Researcher: The target is vacuolar protein-sorting-associated protein 25 from Mucoromycota, possibly just one domain of it: MSSREFEFPAIHDFPPFYTRQPTETTWQSQAQQWMDLILQYARHHRMFTLSLHQATSPGESPLFENARLQRRLSEETLQEIVELMVQQGTAKWDNGKSQALLFWHKAEDWAEILLQWVNKCGLNNTIVTFYEITQGDLAVDQEFYGMPASVLQVCLQVLVKRGVAQIFKGSGDSDDMGIKFFQ

The starting design is a 65-residue minibinder: MNMTREELRKEIKKMWDEAGPKTWQEHFNVFKAAREFGRKASKEPGELEEKVPEIIEEIYKEEQK

Predicted complex (target, then binder):
């Protein structure tokens, strides 16, 4: 499964796909197809973050550049697309607008996935570290494995707001942080 | 079938013009049909199909003038 190469859709070979379309209805369709493609690609590669400048630099990304066509999406157009993703809850700006967090499951859906894992593993009412969630032996087969702390924190805040979990801060970096899921 | 690039371009241009008012979706549908046509017309893998994006780009640029 994970060794399979990502199959790009036909529109990735359509040269006008790489030029921001001038009419609003055409732009909306173009942008939606880029947003869908970004999320499919990110899920396939377990990619949680996107550096806009780096990703649109020559030779850097097979997603945003088609070398055979000699076409590459501009950083300006990608920024417009990510802004739409933020409005839809599938991305969040990080580090200003130079980097985006990608939510190929929405934060609320990630929260539910985490709750199901906690229940299945019997981890309710214990303090679970961020390390155990993202890199621990019990999590190795889960879609959130490898998730950066910044994305995890957004997802866990959903549960904290609902009153079904509490985050505990340690000293130092995010590896010292933990969360307790109630019940 | 031993179709030249010029013959392929003529067929694709015909498909393109027959689409009528050119919405984004109609342009993309023509592109998909042209790729399928090129794939079926190829004697060797990718021979004509690989030329289709270049041809579509030429036609598209002519219309953007």

How does it sit on the target?

Modeller: All the structures and outcomes here are computed, with each effect drawn from comparing predicted interfaces rather than from measurement. The binder uses its second and third helices. On helix 2, W24 nestles among the target's I11, F14, P16, F17, Q21, T26 and Q30. Binder F28 and F31 also lean on target F14, and R35 forms a salt bridge with target D13. From helix 3, P53 meets target L69, I56 meets target F14, E57 pairs with target R71, and Y60 lies against target P16 while hydrogen bonding to target Q21.

Researcher: The first mutant combines F28L and F31R on helix 2. F28 touches the target's A10, I11 and F14, and F31 touches its D13 and F14. How would these mutations change engagement?

Modeller: They are predicted to weaken it greatly, so the starting design remains the incumbent. The mutant has no reliable pose from which to read contacts. Removing two aromatic rings and adding a charge probably disrupts the nonpolar packing around target F14, though the two effects can't be separated.

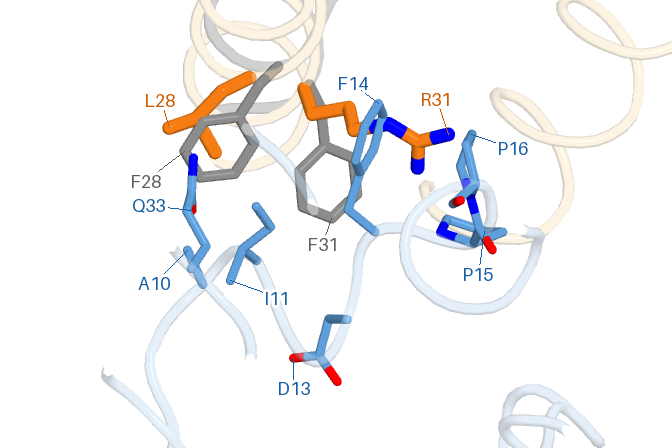
F28L and F31R laid onto the earlier pose near target A10, I11, D13 and F14, with old side chains gray, new ones orange and target residues blue. In every panel, a dashed line is a polar contact in that particular model; a bond that most other predictions lack is treated as absent in the text.

Researcher: Take F31M alone, replacing the ring that rests on target D13 and F14. Does it undermine what the incumbent does well?

Modeller: Yes, predicted binding is worse, and the mutation is dropped. The binder's placement is again uncertain. Methionine is hydrophobic but flexible, which suggests that this position benefits from a flat, rigid ring.

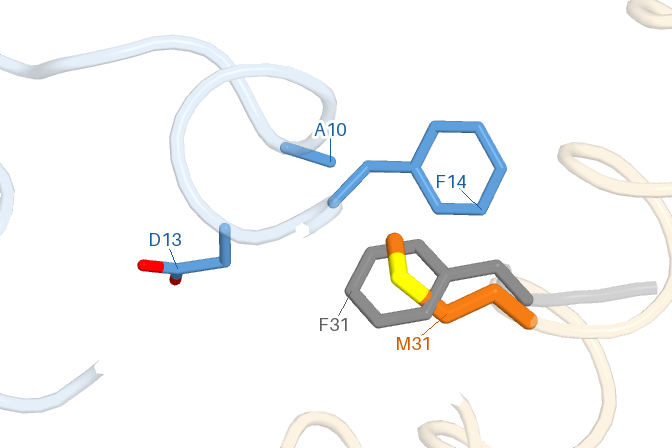
F31M beside target A10, D13 and F14.

Researcher: G38A on helix 2 comes with E54S on helix 3. Neither original residue keeps a steady hold on the target. What is the consequence for binding?

Modeller: Improvement, and a large one as modelled. This mutant becomes the incumbent. The new residues make no lasting target contact either, but binder W24 gains a hydrogen bond to target Q33. Alanine favors a helix more than glycine does, so it may steady helix 2, while serine removes a surface charge. Either mutation or both could be responsible.

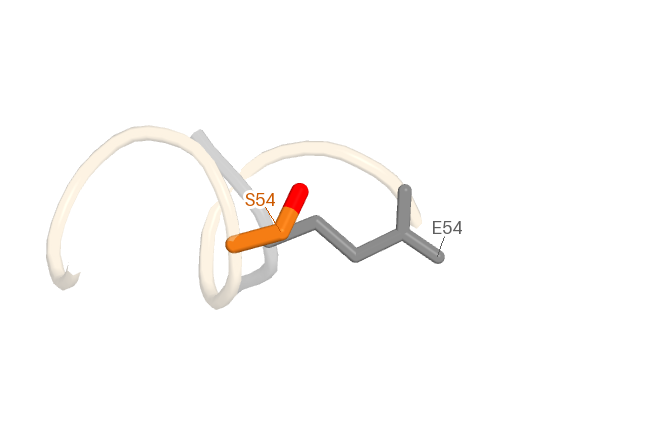
E54S, with no target residue near enough to be drawn.

Researcher: Next are W24A and E57I. W24 occupies the patch lined by target F14, P16, Q30 and their neighbors, while E57 touches target P15 and pairs with its R71. Would I regret ordering this mutant?

Modeller: Probably, since binding is expected to get much worse. The incumbent stays. No dependable pose emerges, but alanine could hardly fill the space of a tryptophan, and isoleucine cannot form a salt bridge. This pair doesn't tell us how much each loss matters.

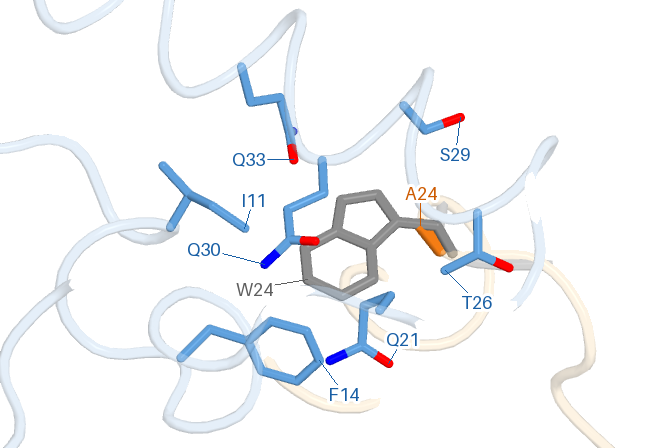
W24A laid onto the earlier pose, among target I11, F14, Q21, Q30 and Q33.

Researcher: F28V replaces the helix 2 ring that lies against target A10, I11 and F14. What happens to engagement?

Modeller: It is predicted to strengthen, so F28V joins G38A and E54S in the incumbent. Valine still touches target I11 and F14. Elsewhere, binder Q25 gains a hydrogen bond to target Q33, K32 reaches target A10, and Y60 settles against target Q21. A smaller hydrophobic side chain may let the surrounding residues sit closer.

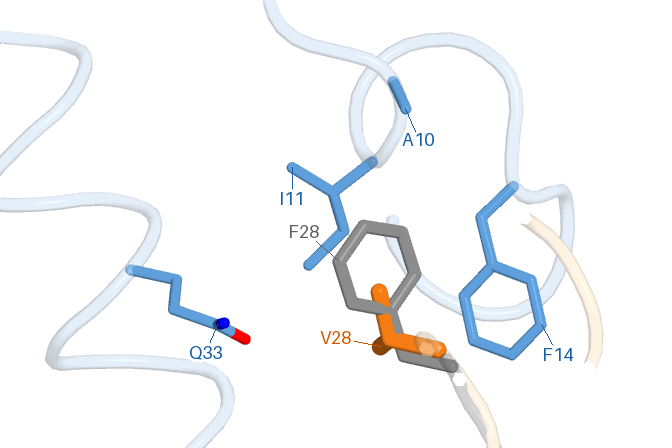
F28V with target A10, I11, F14 and Q33.

Researcher: Now E50R with E57G, both on helix 3. E50 has no consistent target contact, and E57 has target P15 and the salt bridge to target R71. Does this undermine the incumbent?

Modeller: No, it keeps pace in the predictions, though it isn't carried forward. R50 only grazes target R68, and G57 only grazes target P15. The salt bridge is gone, but so is a close approach between binder K61 and target R71, both positive. The bridge may contribute little, or relief of that repulsion may offset its loss.

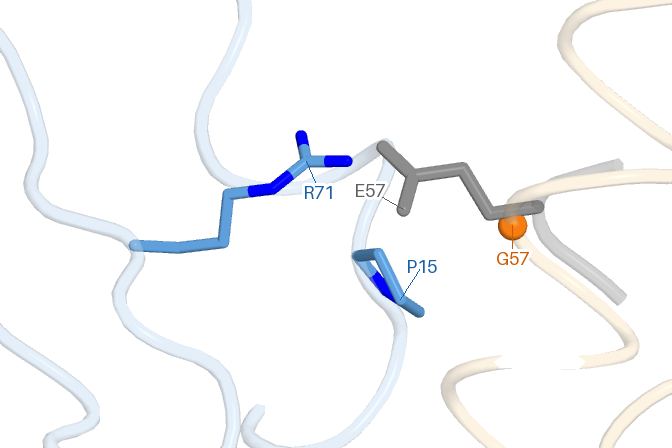
E57G beside target P15 and R71.

Researcher: Q25N shortens the helix 2 residue that hydrogen bonds to target Q33. Give me the effect on binding.

Modeller: None, or close to it, as computed. The incumbent keeps Q25. Asparagine makes the same hydrogen bond to target Q33, so an amide of either length seems able to reach.

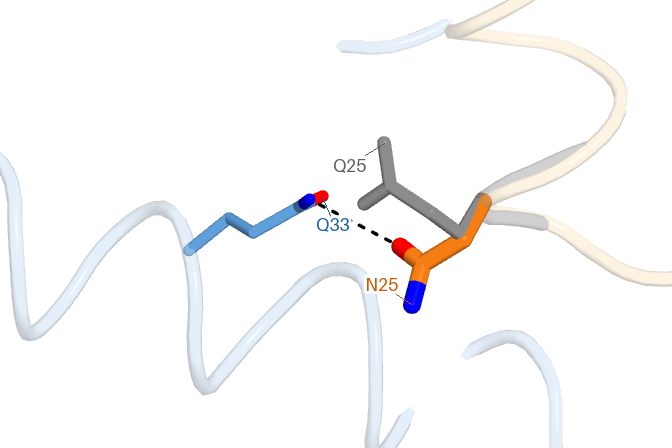
Q25N next to target Q33.

Researcher: P53G and Y60M both fall on helix 3. P53 rests on target P15 and L69, and Y60 lies against target P16 and Q21, hydrogen bonding to the latter. Is this an order I'd regret?

Modeller: Probably, because predicted binding drops sharply. Neither mutation is kept. G53 just brushes target P15, and M60 holds target P16 but loses Q21. Binder I56 also comes off target F14, and K61 moves away from target R71. Thinner packing at two points probably loosens the helix's grip, but I can't divide the blame.

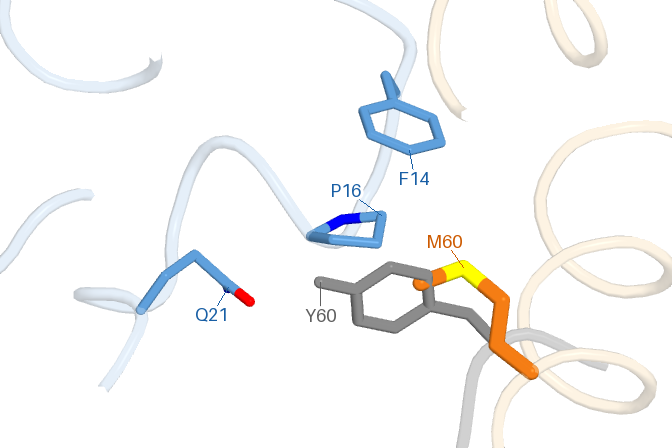
Y60M with target F14, P16 and Q21.

Researcher: Consider H27W with Y60K. H27 on helix 2 hardly reaches target F14, while Y60 has those contacts with target P16 and Q21. How would engagement change?

Modeller: It weakens greatly in the predictions, and the incumbent stands. W27 does press against target F14, and binder K61 is no longer near target R71, but K60 retains only target P16. Both mutants that lose the ring at position 60 fare badly, which points to the ring mattering. Each carries a second mutation, however, and the bulky tryptophan could have its own cost.

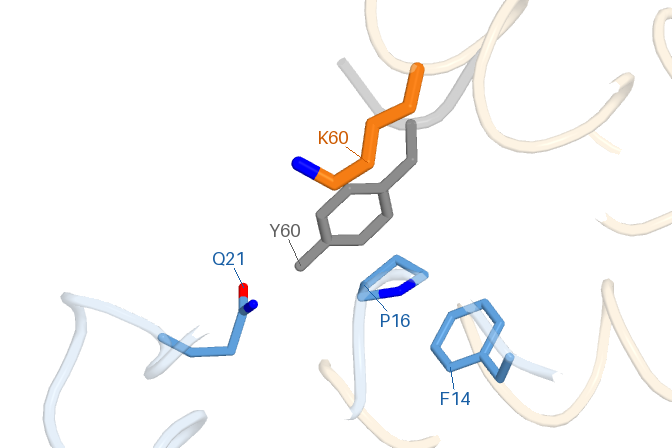
Y60K with target F14, P16 and Q21.

Researcher: W24M alone replaces the tryptophan that touches target I11, F14, P16, F17, Q21, T26, S29 and Q30 and hydrogen bonds to its Q33. Does that undercut the incumbent?

Modeller: Yes, modelled binding is weaker, so W24 stays. Methionine loses the target's I11, P16 and F17, along with the hydrogen bond. Binder H27 and Y60 pick up contact with target F14, apparently without making up the difference. The likely reason is that tryptophan offers both a broad nonpolar face and an NH donor, and a slender thioether offers neither.

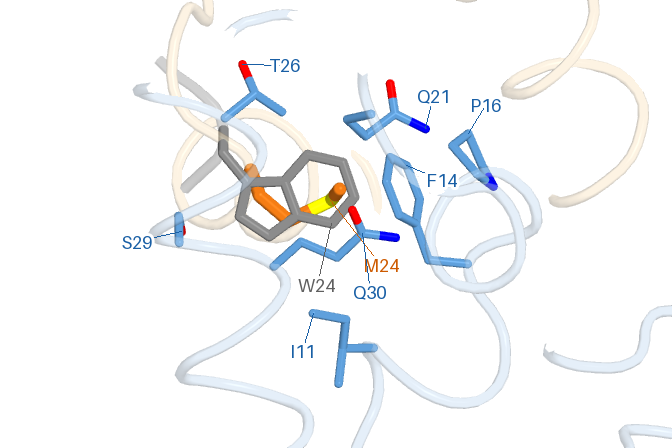
W24M among target I11, F14, P16, Q21, T26, S29 and Q30.

Researcher: F31Y comes with E50Q. F31 sits against target D13 and F14, and E50 has no regular partner on the target. A verdict on the result?

Modeller: Decline, and a steep one by prediction, so the pair is set aside. Y31 keeps both contacts and adds target P15, while Q50 finds no steady partner. The pose shifts, however. Binder W24 loses the target's P16, F17 and Q21, though it gains a hydrogen bond to its S29. Binder H27 and V28 also gain target F14 and A10, respectively. The added hydroxyl may push the binder out of register and partly unseat W24, but E50Q can't be ruled out.

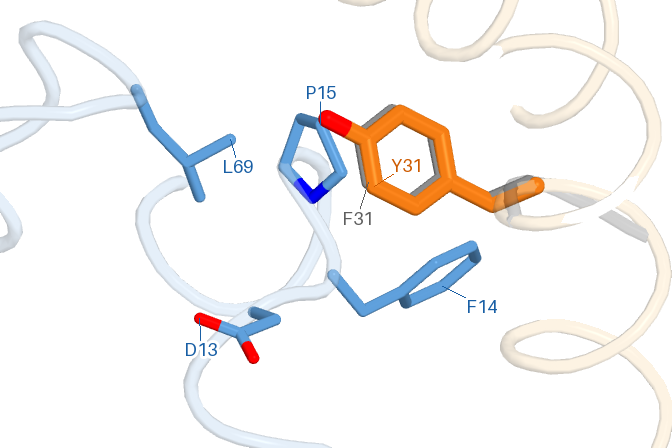
F31Y near target D13, F14, P15 and L69, with the old binder laid onto the new pose.

Researcher: Y60F removes the hydroxyl from the tyrosine that contacts target P16 and hydrogen bonds to target Q21. Would I be sorry to have ordered it?

Modeller: Not really, as expected binding is about the same. The incumbent retains Y60. Phenylalanine loses the hydrogen bond but still lies against both target residues. Together with the methionine and lysine mutants, this suggests that the ring matters more than the hydroxyl.

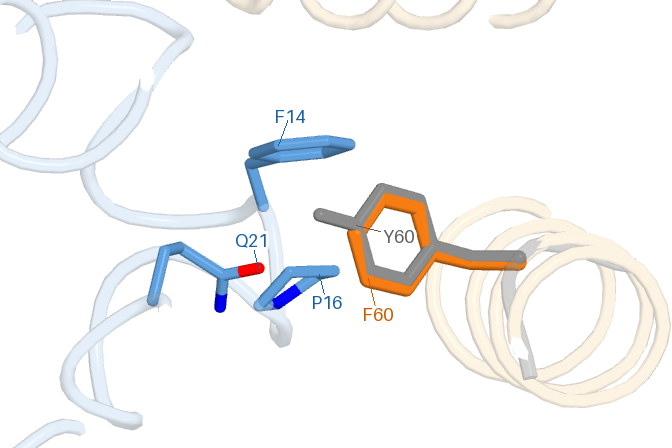
Y60F with target F14, P16 and Q21.

Researcher: On helix 3, E50Q is paired with P53R. E50 lacks a stable target contact, and P53 touches target P15 and L69. What does this do to engagement?

Modeller: It is predicted to weaken it, and the incumbent is unchanged. Q50 hydrogen bonds to the backbone of target R68. R53 touches the target's D13, R68 and L69 and forms a salt bridge with that D13, but it gives up target P15 and puts a positive charge near target R68. Repulsion and the loss of proline's compact fit may outweigh the new polar bonds, although neither mutation appears alone.

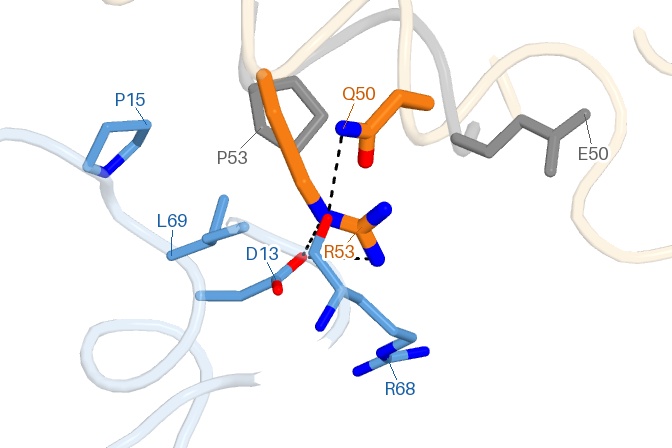
P53R and E50Q with target D13, P15, R68 and L69.

Researcher: H27K changes the helix 2 histidine that skims target F14. Does it undermine the incumbent's strengths?

Modeller: No, computed binding stays about level, and H27 is retained. Lysine also just skims target F14, while binder Y60 gains contact with that ring. Position 27 seems peripheral enough to accept a flexible, charged side chain.

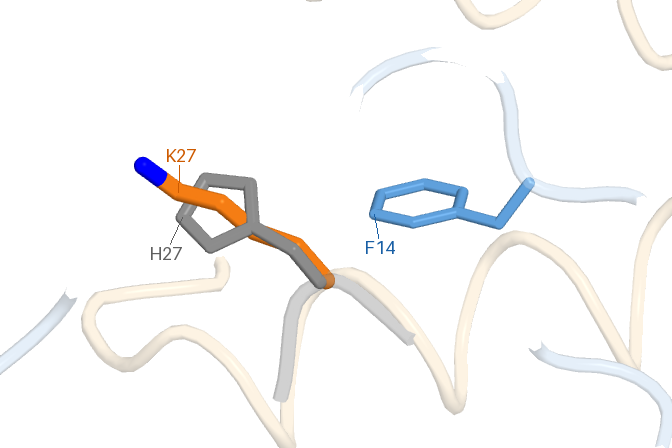
H27K beside target F14.

Researcher: Take W24L with R35I, both on helix 2. W24 has its broad patch and its bond to target Q33, and R35 touches target A10 and pairs with target D13. The binding consequence?

Modeller: Decline, according to the predictions, so neither is adopted. L24 reaches only target S29 and Q30, I35 has no persistent contact, and binder Q25 loses its hydrogen bond to target Q33. Binder H27 and Y60 again pick up target F14. Leucine probably underfills the site, as methionine seems to, though the missing salt bridge may also contribute.

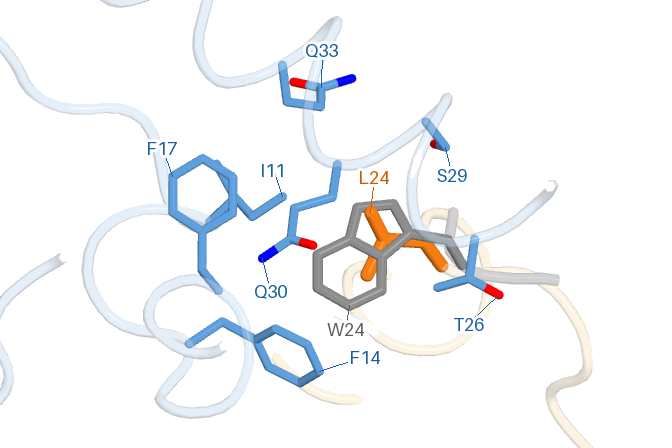
W24L among target I11, F14, F17, T26, S29, Q30 and Q33.

Researcher: Which design comes out best overall?

Modeller: The one carrying F28V, G38A and E54S. Its interface is modelled with confidence, and it is predicted to bind far better than the starting design: MNMTREELRKEIKKMWDEAGPKTWQEHVNVFKAAREFARKASKEPGELEEKVPSIIEEIYKEEQK

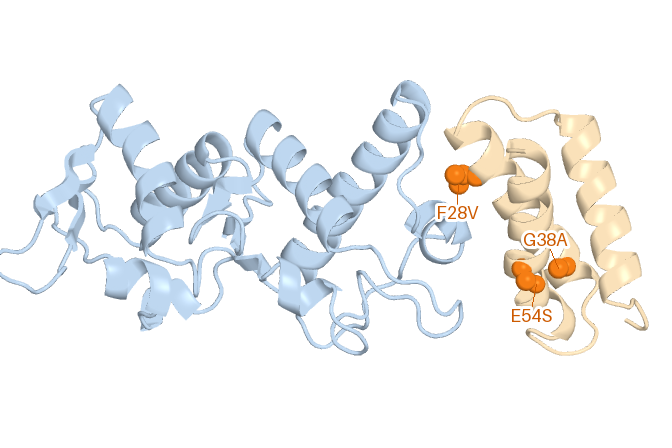
The whole final complex, with the target pale blue, the binder pale orange and the side chains that differ from the start as orange spheres.

Researcher: What does this target want from a binder?

Modeller: The predictions favor well-fitted nonpolar packing around the target's I11, F14, P15 and P16, edged with polar contacts. On binder helix 2, that means tryptophan at 24 to fill the broad patch and bond to target Q33, a compact valine at 28, and phenylalanine at 31. Either amide serves at 25, and R35 complements target D13. On helix 3, the favored arrangement keeps P53, I56 and an aromatic ring at 60, with or without its hydroxyl. Away from the contacts, binder A38 and S54 are favored as a pair, while position 27 accepts lysine and the E57 salt bridge appears dispensable, at least alongside E50R.

The predictions argue against smaller side chains at binder position 24 and methionine at 31. With less certainty, because those mutations come in pairs, they also argue against arginine or tyrosine at 31, glycine or arginine at 53, and losing the ring at 60. New contacts are not expected to help when they come at the expense of that central packing.